Designing a minibinder against a Myxococcus secretion protein

An exposed strand edge poses a mixed chemical problem: its backbone offers hydrogen bonds, while the side chains around it may be greasy, polar or charged. At this site on a secretion protein from Myxococcus, a glycine-rich strand lies beside helices bearing methionines, aromatic rings and acids, with loops on either flank.

Target sequence: MRNHQVLFILLTLQTLIVANAFGQQPYQSAALSLHNQYRAKHGSPLLKSDASLIASAEKCANYYAAKKTIDHSCPYKNGAGENLTGGVGSWSPGDFTAMGVKMWYDEVRYYDFTKPGFSMNTGHFTAVVWKSSTKLGCGVVTKDGYTAMACLYSPPGNMMGQFPANVLRLR

Starting binder, 64 residues long: MLSLEELVRRYLERFPPSQPVKVVRAEVVDYRKDGKVKKVLMIEIEYEDGRRNIILEELEEREE

All structures and outcomes here are computed predictions, untested by experiment.

The binder's third strand pairs with the target's Gly86 and Val88, while its first and second strands reach the neighbouring helices and loops. Each round makes a mutation in the parent, meaning the best design so far.

Round 1. After methionine goes in place of Tyr31, on the first strand, the binder is predicted to bind more loosely. The tyrosine hydrogen-bonds to the target's Asp95 and rests against both Asp95 and Met99. The variant has no reliable modelled pose, so its contacts cannot tell us why, and the starting design remains the parent.

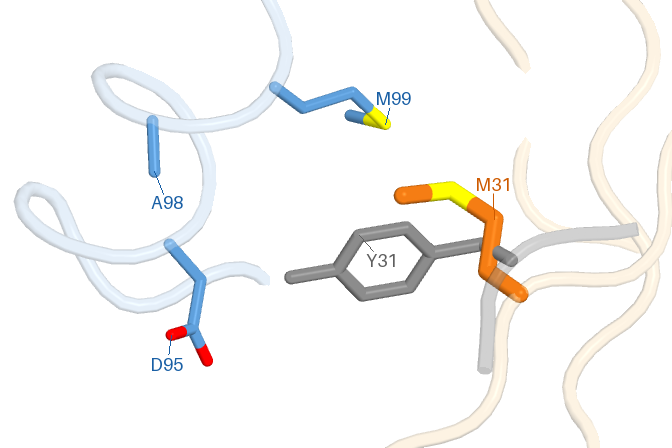
Methionine (orange) in place of the binder's Tyr31 (gray), with target residues Asp95, Ala98 and Met99 in blue. In every panel, a dashed line is a polar contact in that particular model; the text follows the consensus of the predictions, so the two can differ.

Round 2. Relative to the parent, a design with glutamate in place of Tyr31 is expected to bind about the same. The glutamate still touches the target's Met99, and trades the hydrogen bond to Asp95 for one to the target's Trp91. That exchange may roughly balance out, and Tyr31 stays.

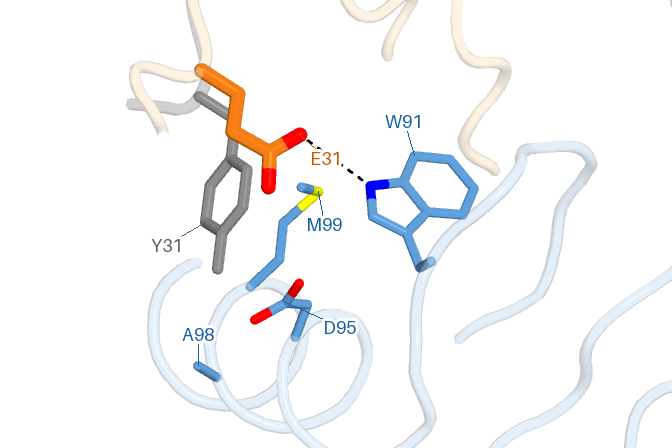
Glutamate in place of Tyr31, with the target's Trp91, Asp95, Ala98 and Met99.

Round 3. The variant with tyrosine in place of Glu57, on the third strand, comes out level with the parent in predicted binding. Either side chain lies against the target's Val88. The ring finds no new partner, which may be why it adds nothing, and it is not adopted.

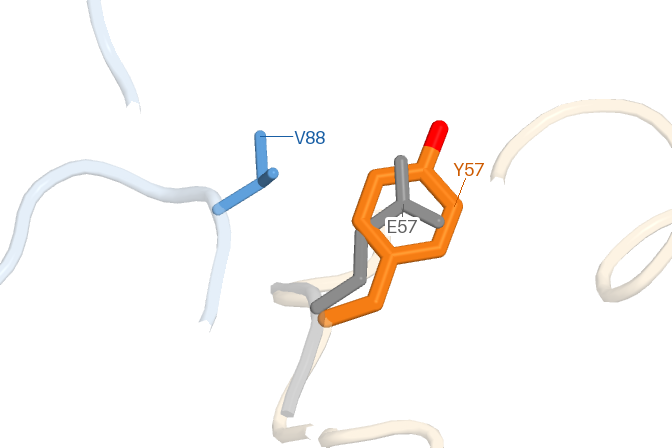
Tyrosine in place of Glu57, beside the target's Val88.

Round 4. With arginine in place of Tyr47, on the second strand, the binder is predicted to bind far more tightly. Both residues hydrogen-bond to the backbone of the target's Ile70 and lean on its Asp71, so these contacts alone do not explain the gain. Plausibly, a positive charge suits the acidic Asp71 better than a neutral ring does. Elsewhere, the binder's Lys38 meets the target's Trp91, and its Asn53 gives up a hydrogen bond to Ile70. This variant becomes the parent.

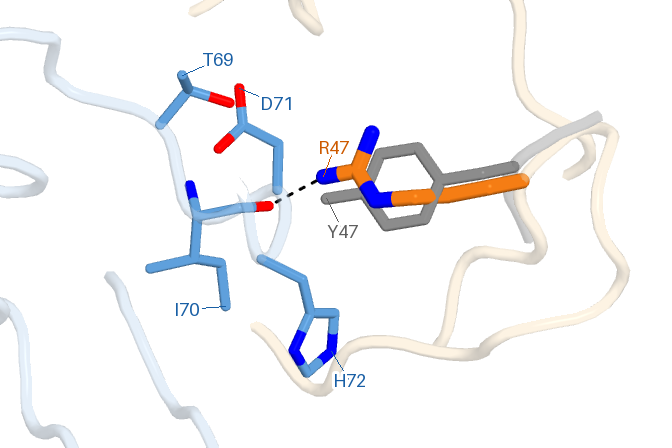
Arginine in place of Tyr47, with the target's Thr69, Ile70, Asp71 and His72.

Round 5. Relative to the new parent, lysine in place of Leu56 gives far worse predicted binding. This third-strand leucine nestles against the target's Thr85, Phe96 and Met99 while its backbone pairs with Gly86 and Val88. No trustworthy pose emerges for the variant, but a likely cause is the cost of taking a charged group out of water and into a largely nonpolar patch. Leu56 stays.

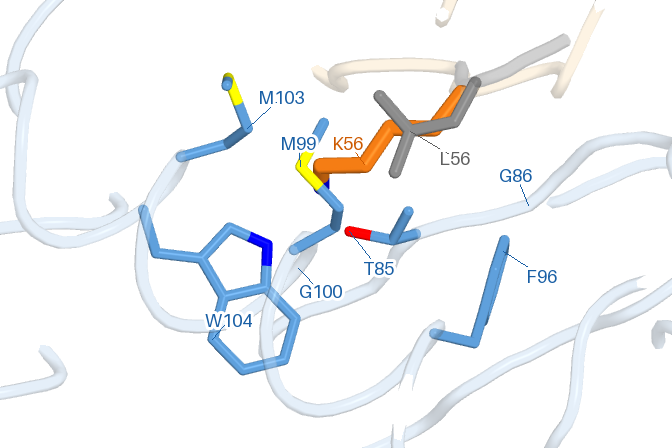
Lysine in place of Leu56, laid onto the parent's pose, with target residues including Thr85, Phe96, Met99 and Met103.

Round 6. Set against the parent, the variant with proline in place of Glu58 is computed to bind much more weakly. Glu58, further along the third strand, pairs with the backbone of the target's Val88 and hydrogen-bonds to that of Ser90. Proline touches the target's Gly89 and Trp91 but makes neither bond. Having no amide hydrogen to donate, it probably frays the pairing, and it is dropped.

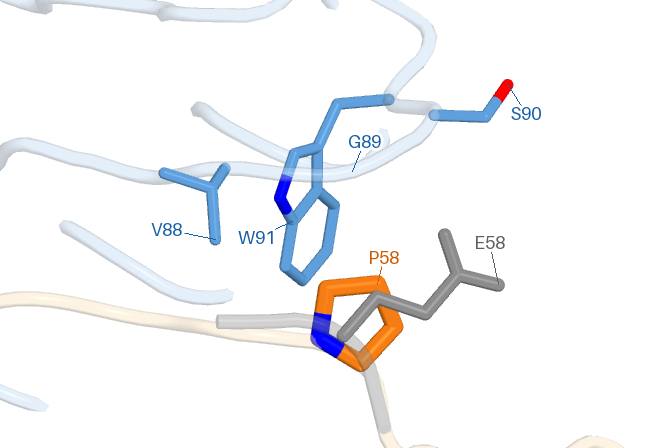
Proline in place of Glu58, with the target's Val88, Gly89, Ser90 and Trp91.

Round 7. After threonine goes in place of Ile54, also on the third strand, the binder is expected to hold far more loosely. The backbone bond to the target's Gly86 and the contact with its Met103 survive, but the side chain no longer reaches the target's His124. Both residues are beta-branched and comfortable in strands, so lost nonpolar bulk is the likelier cause. Ile54 is retained.

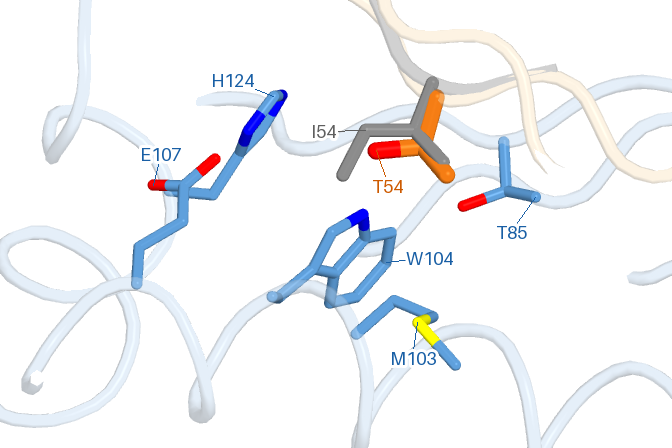
Threonine in place of Ile54, with the target's Thr85, Met103, Trp104, Glu107 and His124.

Round 8. Relative to the parent, threonine in place of Arg51 leaves predicted binding about the same. The arginine, early in the third strand, rests on the target's His72, which threonine only grazes. That contact apparently contributes little on balance, and the parent is unchanged.

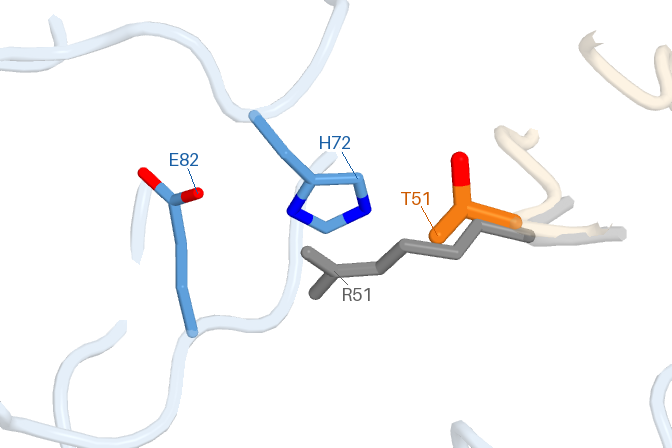
Threonine in place of Arg51, with the target's His72 and Glu82.

Round 9. Methionine in place of Tyr31 comes up again, now versus the parent carrying Arg47, and the variant is predicted to bind far more weakly. Tyrosine hydrogen-bonds to the target's Asp95 and lies across Asp95, Ala98 and Met99, whereas methionine keeps no consistent contact with the target. Being hydrophobic seems insufficient to seat a side chain here, and Tyr31 stays.

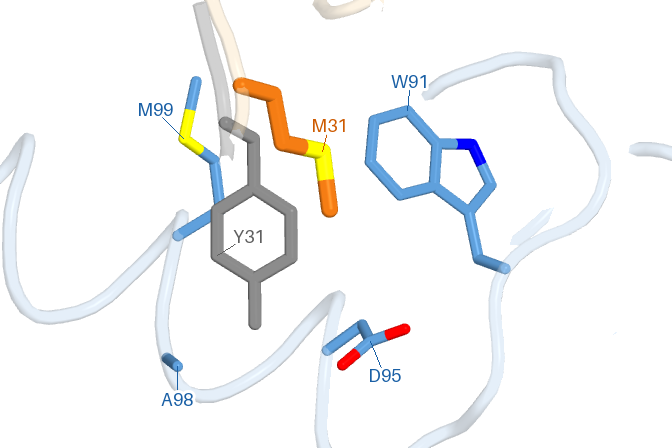
Methionine in place of Tyr31, with the target's Trp91, Asp95, Ala98 and Met99.

Round 10. With isoleucine in place of Glu46, on the second strand, the binder is modelled as binding more loosely. Glutamate only brushes the target's Met120, while isoleucine settles against it, and the binder's Arg52 gains hydrogen bonds to the target's Asn121 and Met120 backbone. The contacts do not explain the loss, a reminder that a fuller-looking interface need not be a better one. Glu46 is kept.

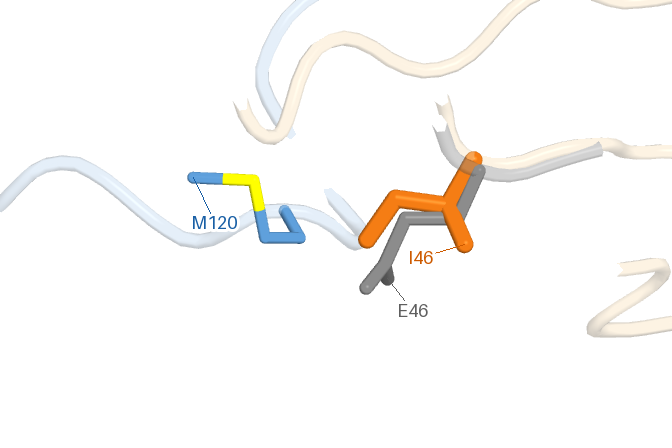
Isoleucine in place of Glu46, beside the target's Met120.

Round 11. Relative to the parent, a design with glutamine in place of Glu58 is predicted to bind better. Glutamine preserves the bonds to the target's backbone at Val88 and Ser90 and the contact with Gly89, and now also fits against Ser90. A neutral amide of nearly the same shape may lie along this loop more easily than a strongly hydrated carboxylate. The new parent carries Arg47 and Gln58.

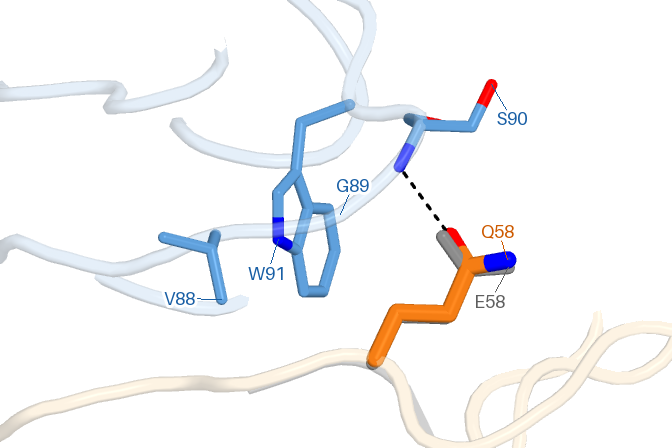
Glutamine in place of Glu58, with the target's Val88, Gly89, Ser90 and Trp91.

Round 12. Against this parent, the variant with glutamine in place of Leu56 is expected to bind much more weakly. Strand pairing persists, as do contacts with the target's Phe96 and Met99. Glutamine even reaches the target's Trp91 and Met103 and hydrogen-bonds to Thr85 and the Phe96 backbone. Those bonds probably fail to repay the cost of burying a polar amide, so leucine remains.

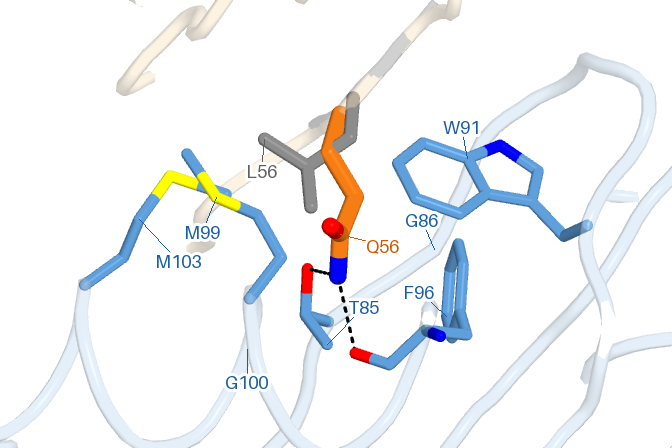
Glutamine in place of Leu56, with target residues including Thr85, Trp91, Phe96, Met99 and Met103.

Round 13. After lysine goes in place of Tyr31, predicted binding loosens. One might expect a salt bridge to the target's Asp95, but lysine loses touch with that residue and holds only Met99. The binder's Val40 and Leu56 also come away from Met99, suggesting that nearby packing is disturbed. The mutation is discarded.

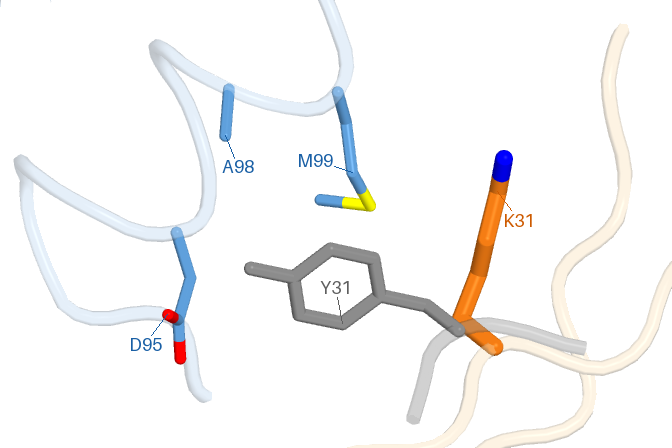
Lysine in place of Tyr31, with the target's Asp95, Ala98 and Met99.

Round 14. Relative to the parent, tryptophan in place of Tyr31 gives about the same computed binding. The indole stays on the target's Met99 but loses tyrosine's interactions with Asp95. A broad ring against the methionine may be enough to compensate, and without a gain the parent stands.

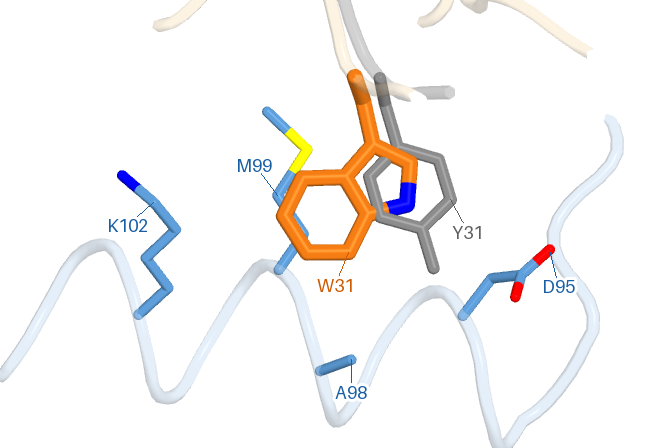
Tryptophan in place of Tyr31, with the target's Asp95, Ala98, Met99 and Lys102.

Round 15. The variant with phenylalanine in place of Tyr31 and the parent are predicted to bind about equally. Removing the hydroxyl removes the hydrogen bond to the target's Asp95, yet the ring covers Asp95, Ala98 and Met99. That bond therefore looks dispensable when a ring remains, though Tyr31 is carried forward.

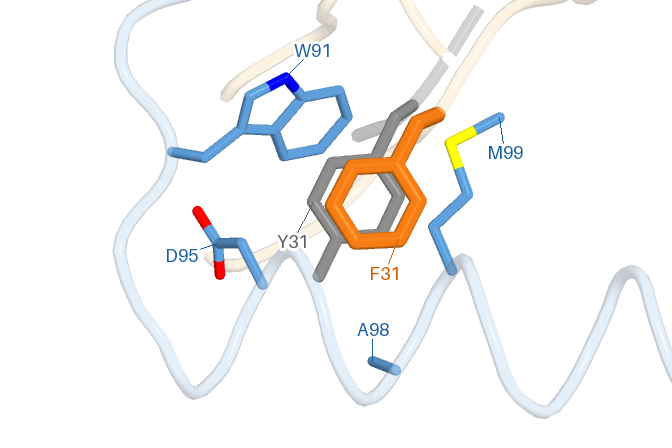
Phenylalanine in place of Tyr31, with the target's Trp91, Asp95, Ala98 and Met99.

Round 16. With glycine in place of Asn53, on the third strand, the binder is expected to bind less tightly. Asparagine sits against the target's Ile70 and hydrogen-bonds to its His72, while glycine merely skims the target's Ile70 and His124. The missing side chain, and perhaps a floppier strand, could account for the loss. Asn53 stays.

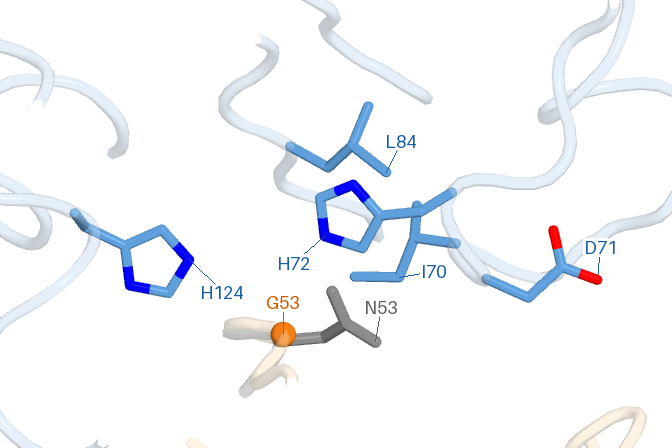
Glycine in place of Asn53, with the target's Ile70, Asp71, His72, Leu84 and His124.

Round 17. Relative to the parent, threonine in place of Leu56 makes predicted binding far worse. Threonine maintains the strand pairing, adds a hydrogen bond to the target's Gly86 backbone and touches Met99 and Met103, but loses the target's Thr85 and Phe96. Together with lysine and glutamine, it suggests that this patch favors a nonpolar side chain with leucine's reach. Leu56 is retained.

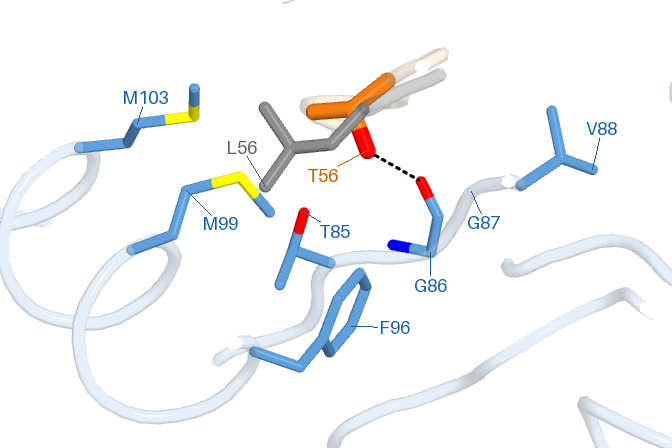
Threonine in place of Leu56, with target residues including Thr85, Gly86, Phe96, Met99 and Met103.

Round 18. Compared with the parent, the variant with proline in place of Ile55 is computed to bind far more weakly. Isoleucine makes only glancing contact with the target's Gly86 and Gly87, and proline with Gly86. The damage appears next door, where the binder's Ile54 loses its backbone bond to Gly86 and its contact with the target's His124. Proline probably distorts the third strand, and it is not kept.

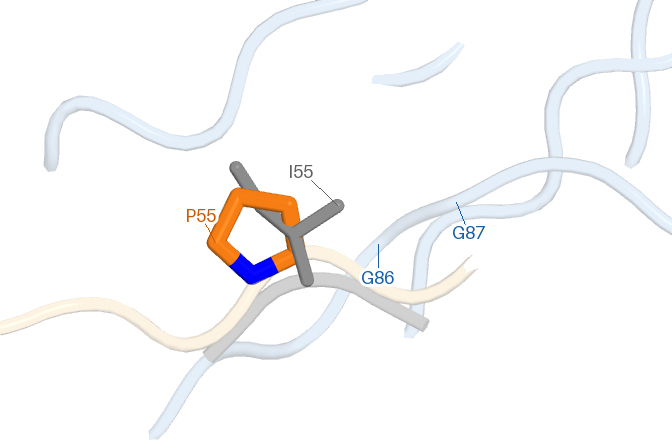
Proline in place of Ile55, with the target's Gly86 and Gly87.

The best design overall is the parent from round 11, with arginine in place of Tyr47 and glutamine in place of Glu58. It is predicted to bind far better than the starting design, and its interface is modelled with confidence.

Final sequence: MLSLEELVRRYLERFPPSQPVKVVRAEVVDYRKDGKVKKVLMIEIEREDGRRNIILEQLEEREE

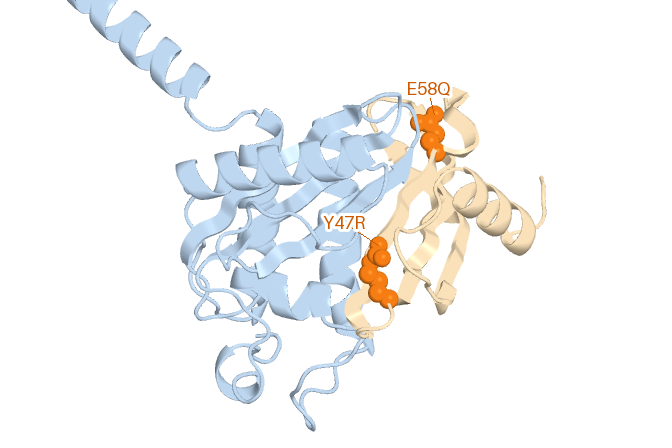
The final complex, with the target in pale blue, the binder in pale orange and the side chains of the binder's Arg47 and Gln58 as orange spheres.

For this target, the predictions favor a regular binder strand whose positions 54, 56 and 58 pair with the backbone of the target's Gly86 and Val88. That strand should carry substantial nonpolar side chains, with Ile54 against the target's Met103 and His124 and Leu56 against its Thr85, Phe96 and Met99. Around this core, the predictions favor polar binder residues: Arg47 beside the target's acidic Asp71, Asn53 at its Ile70 and His72, and neutral Gln58 along its Gly89 and Ser90. Binder position 31, over the target's Met99, accepts tyrosine, phenylalanine or tryptophan, and also glutamate in the starting design. Positions 51 and 57 each tolerate the one substitution tried.

The changes to avoid in the binder, by these predictions, are proline within the paired strand, polar or charged residues at 56, threonine at 54, glycine at 53, methionine or lysine at 31, and isoleucine at 46. Above all, extra hydrogen bonds in the core appear to be no substitute for well-fitted nonpolar packing.